# Reshaping a minibinder against the phage regulatory protein Rha

The most distinctive residue of this site is an arginine, whose positive charge sits right beside a hydrophobic patch formed by helices and strands. It belongs to Rha, a phage regulatory protein from Eubacteriales, and the sequence used here may be just one domain.

Target: MNELTVINHNGQLLIDSREVARITDKDHSNLMRDIRGYIDILDTPDSNLKAANFFIESTYMDRQNQERRCYLLTRKGCDMVANKMTGEKGGEMI

Starting binder, 83 residues: QDFDNGKNLQLFTELIPYTKTEKGKKVSRAILIIDAYVLKNGELTFLLQRGGKVKSKKKALKIFIDFAEKVLKEAEKKLKEQQ

Structure prediction before any mutation:
């Protein structure tokens, strides 16, 4: 089984950013940078709660047993990432 | 003691890429498989499996999350029916 799967956390689906990167054929480091940018945009006087509604900080152990950062994406986080990808090409949501 | 109707449902996914020839052109596709398990007392028990196809790499993330949400809801319904 693939351990980098969707997690049901109290009825909320969470997807590891490494899985998102694989699905979107995107470099994980580049995705992490994009997500940090989205968090910065979401970070307003009232926004820490809003950013956490999209992206939750987490960690994993890489092959060299070093702790690395990742994010767990909620449904809203996945939608934002997907929208930014299609929006860059002048696409739309469907 | 086990009054948690929301037994921990865990989804495991597998994305199996493949290439298909369509009108003389090779296109990328993938099979998406999601297994739903119930976690109880540290044990995982299989509940259901669903399969789908990812026909657009551009929309793969949206297809994945929509499909995963559908499978989760179906699994929750099946658990309630077993009670």
């Amino acid at each position: 089984m693939n351990e980098l799967t969707v997690i049901n956390h109290n009825g909320q689906l969470l997807i590891d950013s490494r899985e998102v990167a694989r699905i979107t054929d995107k470099d994980h480091s580049n995705l992490m940078r994009d997500i940090r940018g989205y968090i910065d945009i979401l970070d307003t006087p009232d926004s820490n709660l809003k950013a956490a509604n999209f992206f939750i900080e987490s960690t994993y152990m890489d092959r060299q047993n070093q702790e690395r950062r990742c994010y767990l994406l909620t449904r809203k986080g996945c939608d934002m990432v997907a929208n930014k990808m299609t929006g860059e090409k002048g696409g739309e949501m469907i | 003691q086990d009054f948690d109707n929301g037994k921990n449902l865990q989804l495991f996914t597998e994305l199996i890429p493949y290439t298909k020839t369509e009108k003389g052109k090779k296109v990328s596709r993938a099979i998406l498989i999601i297994d739903a398990y119930v976690l109880k007392n540290g044990e995982l028990t299989f509940l259901l499996q669903r399969g789908g196809k990812v026909k657009s790499k551009k929309k793969a993330l949206k297809i994945f999350i929509d499909f995963a949400e559908k499978v989760l809801k179906e699994a929750e319904k099946k658990l309630k029916e077993q009670q």

All structures and outcomes here were computed, and none was checked by experiment.

In the starting model, the binder's helix laid Leu61, Phe64, Ile65 and Leu72 against the hydrophobic patch, while its Asp66 and Glu69 formed salt bridges with that arginine, the target's Arg75. Binder Lys57 paired with target Asp25, and binder Leu9 made a backbone hydrogen bond to target Asn8. Each mutant was built on the best design so far, the incumbent, and compared with it.

## 1. F64D

When F64D went into the binder, predicted affinity for the target fell. Phe64, on the binder's helix, had rested against the target's Val6, Ile15 and Ile23, and with aspartate there the binder could not be placed reliably. A short, charged side chain probably cannot fill that greasy hollow, and would have to shed its water to enter. The starting design remained the incumbent.

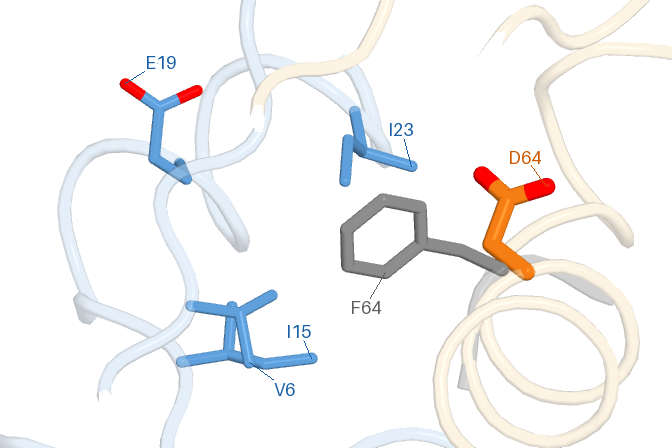
F64D near target Val6, Ile15 and Ile23, with the old side chain in gray, the new one in orange and target residues in blue. Each close-up shows one of several predicted models, with close polar atoms joined by dashes; only those that persist from model to model count as bonds in the text.

## 2. F12T/E14R/K57R/K58R

With F12T/E14R/K57R/K58R, modelled binding improved over the incumbent. On the binder's first strand, neither Phe12 nor Glu14 had made steady contact. Thr12 now grazed target Leu4, and Arg14 lay against target Glu3, plausibly a better neighbour for a positive charge than a negative one. In a binder loop, Arg57 traded the lysine's salt bridge to target Asp25 for a hydrogen bond to the backbone of target Ile23, while position 58 still only brushed target Thr86. The credit could not be divided, and all four edits were carried forward.

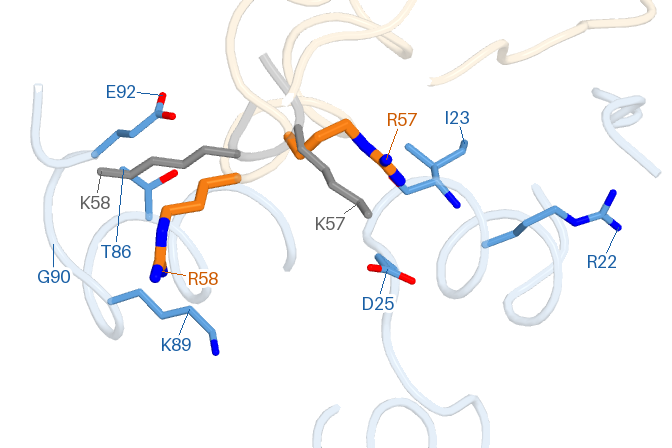
K57R and K58R with target Arg22, Ile23, Asp25 and Thr86.

## 3. Q1H/K25V

The interface computed for Q1H/K25V was about as good as the incumbent's. Position 1 is the binder's N-terminus and position 25 lies in its second strand. Neither engaged the target steadily before or after, which probably explains the indifference. The edits were not kept.

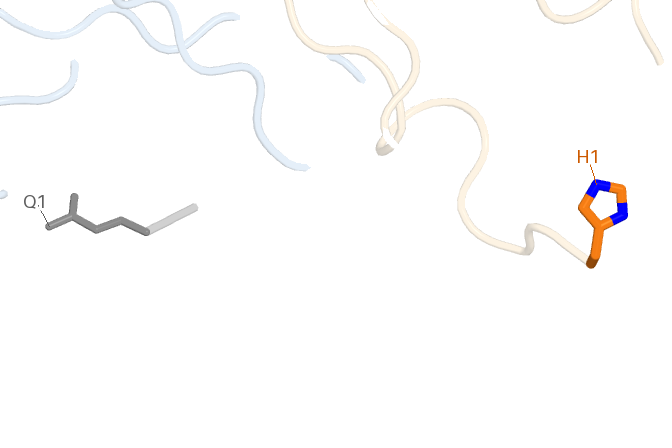
Q1H, with the old binder laid onto the new pose and no target residue close enough to draw.

## 4. A68L/L72H

The predicted affinity of A68L/L72H trailed the incumbent's by a wide margin. On the binder's helix, Ala68 had just reached target Leu13, and Leu72 had covered target Asn8 and Leu13. The mutant gave no dependable bound model. Leucine may have crowded a space that suited alanine, or histidine may have been too polar a cover for Leu13. Both edits were dropped.

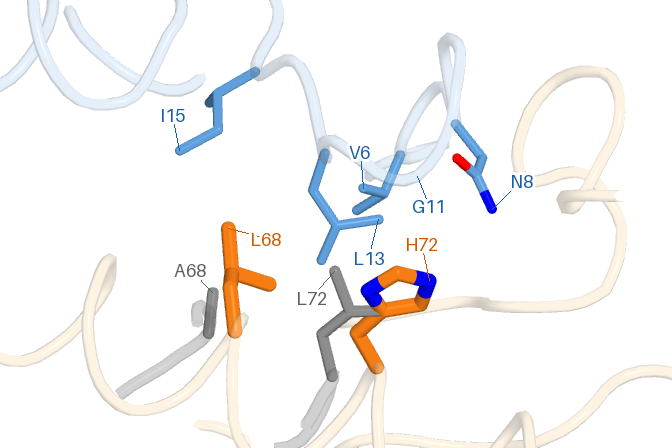
A68L and L72H near target Asn8, Gly11 and Leu13.

## 5. G6D

For G6D, computed binding got much better. Gly6, in the binder's N-terminal loop, had no lasting contact, whereas Asp6 lay against target Asn8 and shared a backbone-to-backbone hydrogen bond with it. Binder Phe3 also gained contacts with the target's His9, Leu14 and Ile56.

No salt bridge appeared, so I would read this as a conformational effect: replacing a flexible glycine may have steadied the loop along the target's strand and brought Phe3 into place. This mutant became the incumbent.

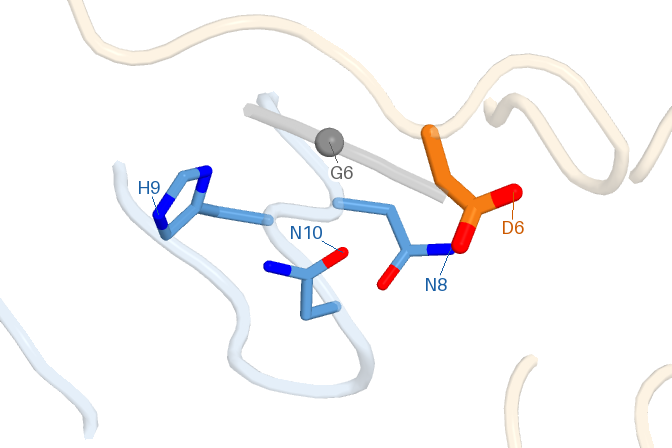
G6D beside target Asn8, His9 and Asn10.

## 6. Q1K/L9E/A60Y/L61I

Putting Q1K/L9E/A60Y/L61I into the binder sent predicted affinity sharply down. Binder Gln1 had been free of the target, but Leu9 had hydrogen-bonded through its backbone to target Asn8 and Ala60 had sat against target Ile23. Binder Leu61 had been surrounded by the target's Val20, Ile23, Thr24, Cys78, Val81 and Ala82. No trustworthy pose emerged, and with a new charge, a new ring and a reshaped pocket residue arriving together, this mutant alone could not locate the cause. It was discarded.

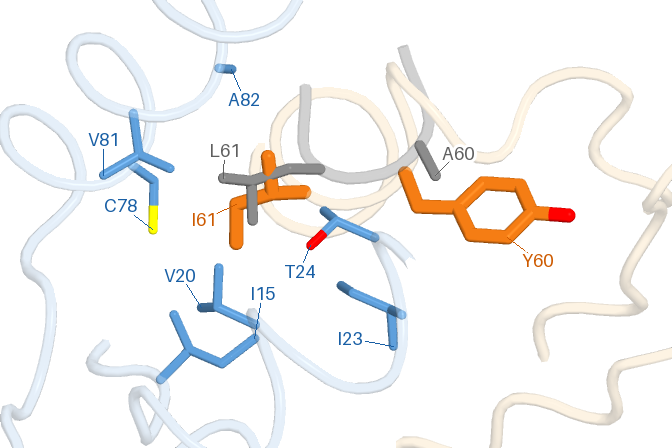
A60Y and L61I near target Val20, Ile23, Thr24, Cys78, Val81 and Ala82.

## 7. L61I

With L61I alone, modelled binding deteriorated badly against the incumbent. Leucine had fitted the pocket between the target's helices, yet its isomer left the binder without a convincing placement. Isoleucine is similarly hydrophobic but branches next to the backbone, so it probably fills the pocket differently and suits a helix less well. This edit would have been enough to account for the previous mutant's decline. Leu61 stayed.

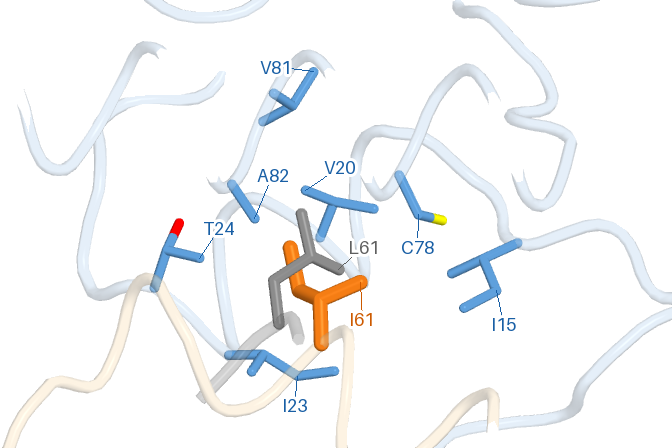
L61I at the pocket lined by target Val20, Ile23, Thr24, Cys78, Val81 and Ala82.

## 8. D4E

The interface predicted for D4E was worse than the incumbent's. Asp4, in the binder's N-terminal loop, had made a backbone hydrogen bond to target His9, while Glu4 only skimmed target Ile7, Asn8 and His9. Since the charge was unchanged, the extra methylene may have disturbed the loop geometry behind that bond. Asp4 was retained.

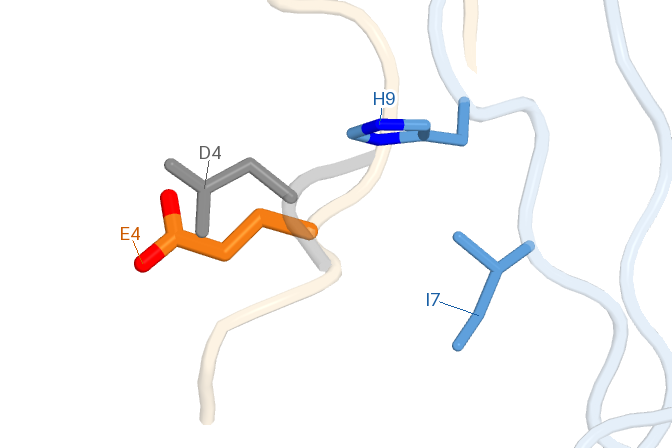
D4E next to target Ile7 and His9.

## 9. R14K/L72F

The computed affinity of R14K/L72F fell far short of the incumbent's. Binder position 14 stayed in glancing contact with target Asn2 and Glu3, adding a light touch on Leu4. Binder Phe72 kept the leucine's contacts with target Gly11 and Leu13 and also reached Asn8. Meanwhile, binder Phe3 lost its hold on the target's Leu14, Ile56 and Leu72. The larger ring may have displaced the N-terminal loop, though the lysine's part could not be separated. Neither edit was kept.

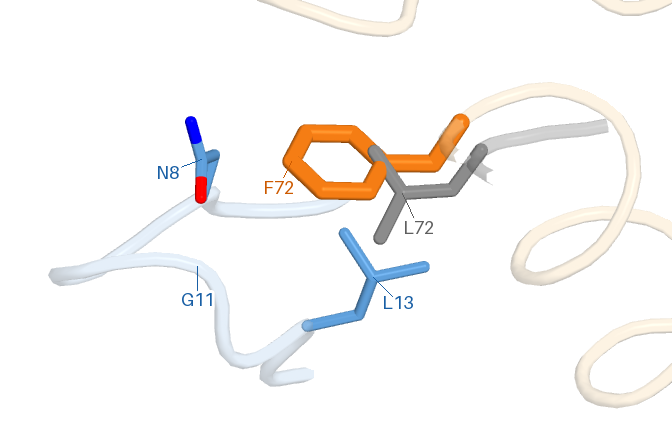
L72F with target Asn8, Gly11 and Leu13.

## 10. D6N/R58Q/I65Q/L72S

As for D6N/R58Q/I65Q/L72S, predicted binding got much worse. Binder Asp6 had paired with target Asn8, and Arg58 had brushed target Thr86. On the binder's helix, Ile65 had met target Leu13, Arg75 and Cys78, and Leu72 had met target Gly11 and Leu13. The mutant could not be docked with any certainty. Turning two hydrophobic contact residues polar seems the likeliest cause, although nothing here isolated it. The incumbent stood.

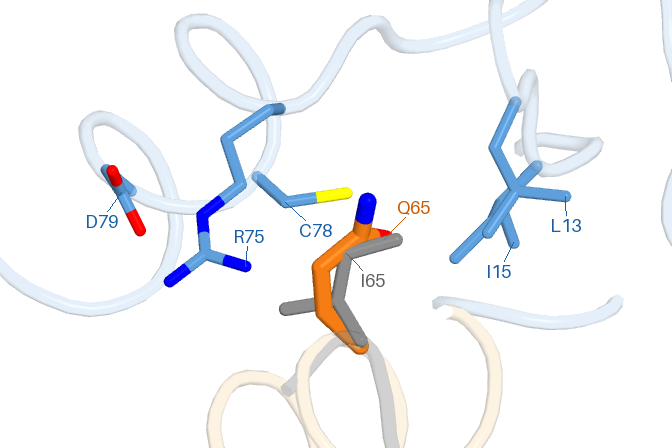
I65Q near target Leu13, Arg75 and Cys78.

## 11. L11E/T12E/I34A/L72I

Once L11E/T12E/I34A/L72I was introduced, expected affinity dropped steeply. On the binder's first strand, Leu11 had lightly touched target Val6 and Leu13, and Thr12 had grazed target Glu3. Binder Ile34 had no steady target contact, while Leu72 lay on target Gly11 and Leu13. Again no reliable complex resulted. Glutamates beside hydrophobic and acidic target residues, a loosened binder fold and the altered branching at position 72 were all possible causes. None of the edits went forward.

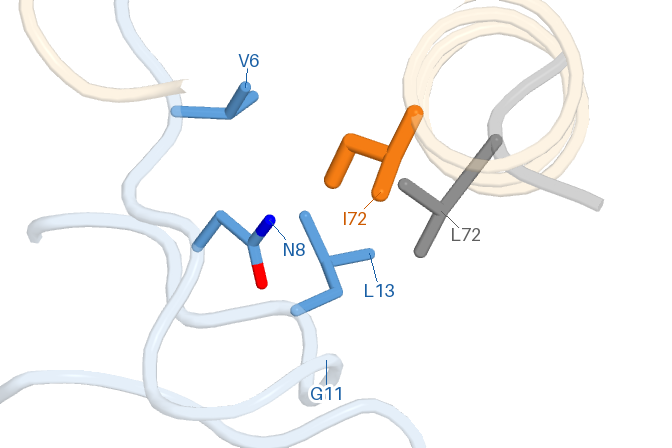
L72I near target Val6, Asn8, Gly11 and Leu13.

## 12. E69L

With E69L, computed binding was far poorer than the incumbent's. Glu69, on the binder's helix, had formed a salt bridge with target Arg75, whereas leucine contacted target Leu13 instead. Farther off, binder Asp4 lost its hydrogen bond to target His9, Asn5 its contact with target Ile7, and Arg57 a hydrogen bond to the backbone of target Arg22. The charge pair may therefore have helped position the whole binder, and a hydrophobic contact apparently could not replace it. Glu69 stayed.

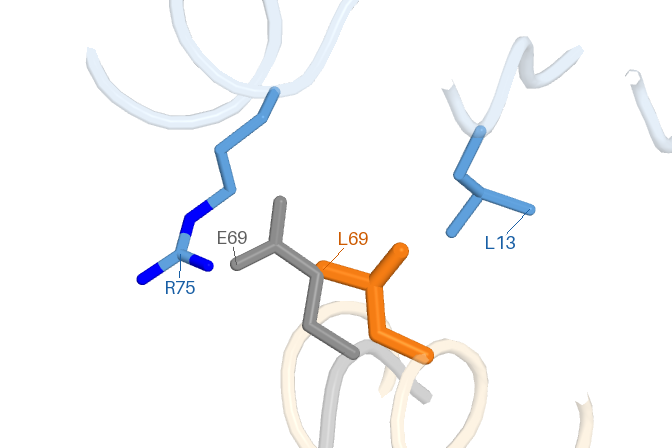
E69L between target Leu13 and Arg75.

## 13. I65L

The modelled interface for I65L was much worse than the incumbent's. Binder Ile65 had spanned target Leu13, Arg75 and Cys78, and leucine kept the last two but lost Leu13. Isoleucine's branching presumably let it reach the target's strand and helix at once. Positions 61 and 65 thus preferred opposite isomers, one turn apart on the same binder helix. The edit was rejected.

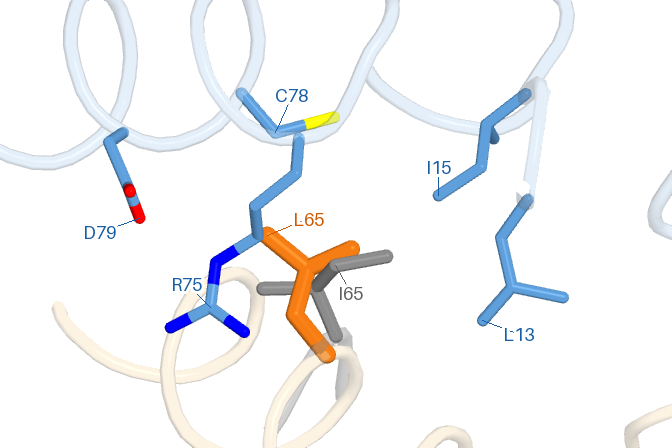
I65L with target Leu13, Arg75 and Cys78.

## 14. L15E

The affinity predicted for L15E lagged far behind the incumbent's. Leu15, on the binder's first strand, had made a backbone-to-backbone hydrogen bond with target Asn2 and nestled against target Leu4 and Ile23. With glutamate, the binder's position became uncertain. The backbone could in principle still pair, so the likelier problem was a charge between two hydrophobic side chains. Leu15 was kept.

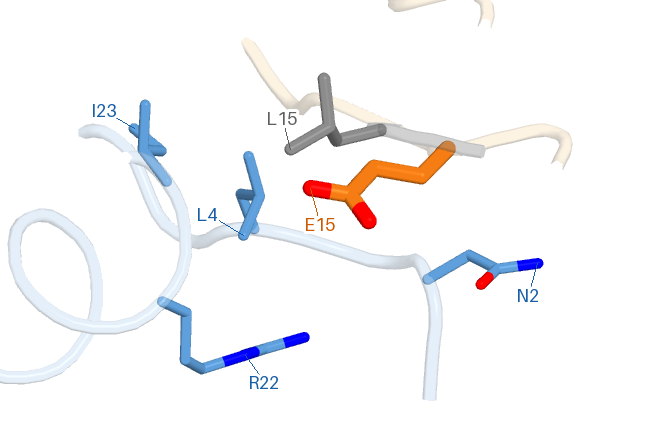
L15E, laid onto the earlier design's pose, near target Asn2, Leu4 and Ile23.

## 15. T12H/A60Y

In the case of T12H/A60Y, modelled binding got far worse. Binder His12 grazed target Glu3 as threonine had, and also Leu4, while binder Tyr60 met target Ile23 just as alanine had. Binder Thr13 gained contact with target Leu4, but Phe3 again came away from the target's Leu14, Ile56 and Leu72. The added bulk may have shifted the binder, though the local contacts did not explain the size of the drop. Both edits were discarded.

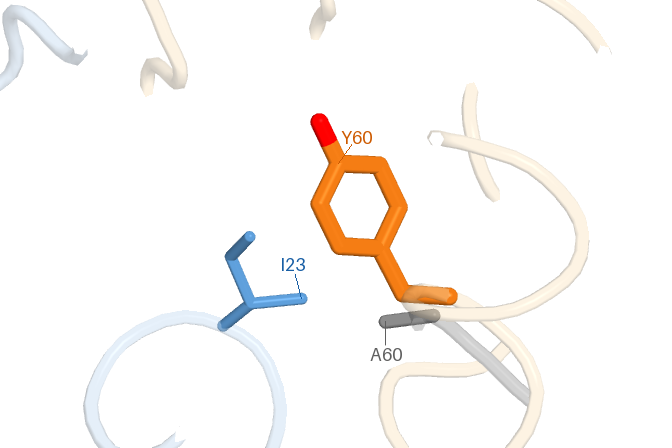
A60Y against target Ile23.

## 16. T13A/G51A

When T13A/G51A went into the binder, predicted affinity rose. On the binder's first strand, Ala13 kept the backbone-to-backbone hydrogen bond with target Leu4 but gave up the threonine's additional bond to that backbone. Position 51, in the binder's third strand, had no steady target contact either way. The contacts did not explain the gain, although replacing glycine may have firmed up the fold. Both edits were carried forward.

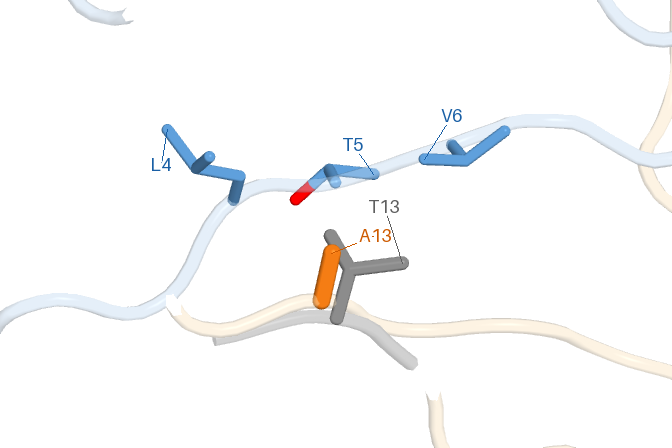
T13A alongside target Leu4, Thr5 and Val6.

## The final design

The best design overall was that last mutant, carrying G6D/F12T/T13A/E14R/G51A/K57R/K58R relative to the start. Its predicted binding was far better than the starting design's, and its interface was modelled with confidence.

Final binder: QDFDNDKNLQLTARLIPYTKTEKGKKVSRAILIIDAYVLKNGELTFLLQRAGKVKSRRKALKIFIDFAEKVLKEAEKKLKEQQ

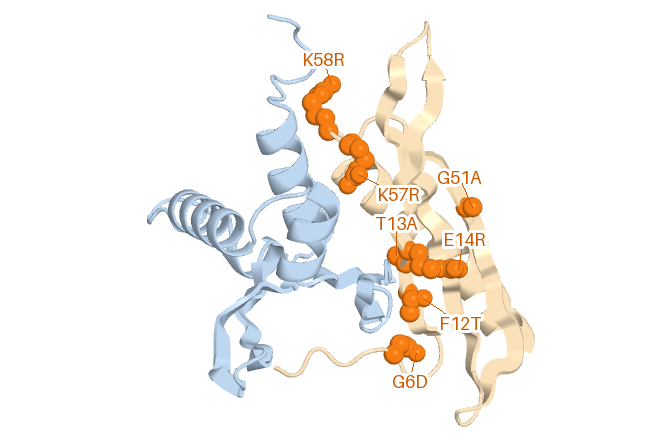
The whole final complex, with the target in pale blue, the binder in pale orange and side chains that differ from the start as orange spheres.

## What this target wants

The predictions favored a binder helix with closely fitted hydrophobic side chains: leucine at 61 in the pocket between the target's helices, phenylalanine at 64 over target Leu4, Val6, Ile15 and Ile23, and isoleucine at 65 against target Arg75 and Cys78. Leucine also looked the safest choice at binder position 72, though it was never changed alone. Target Arg75 called for an acidic partner at binder position 69. Binder Asp66 also paired with Arg75, and binder Lys62 with target Asp79, but neither was tested.

The models also favored backbone pairing along the target's N-terminal stretch, with binder Leu15 at target Asn2, Ala13 at Leu4, Asp6 and Leu9 at Asn8, and Asp4 at His9. In the binder's loop, aspartate was preferred to glycine at 6 and to glutamate at 4, and the best designs had Phe3 seated on target His9, Leu14, Ile56 and Leu72.

The things to avoid, by these predictions, were negative charge at binder positions 15 and 64, loss of the acid at 69, and the assumption that leucine and isoleucine are interchangeable at 61 or 65.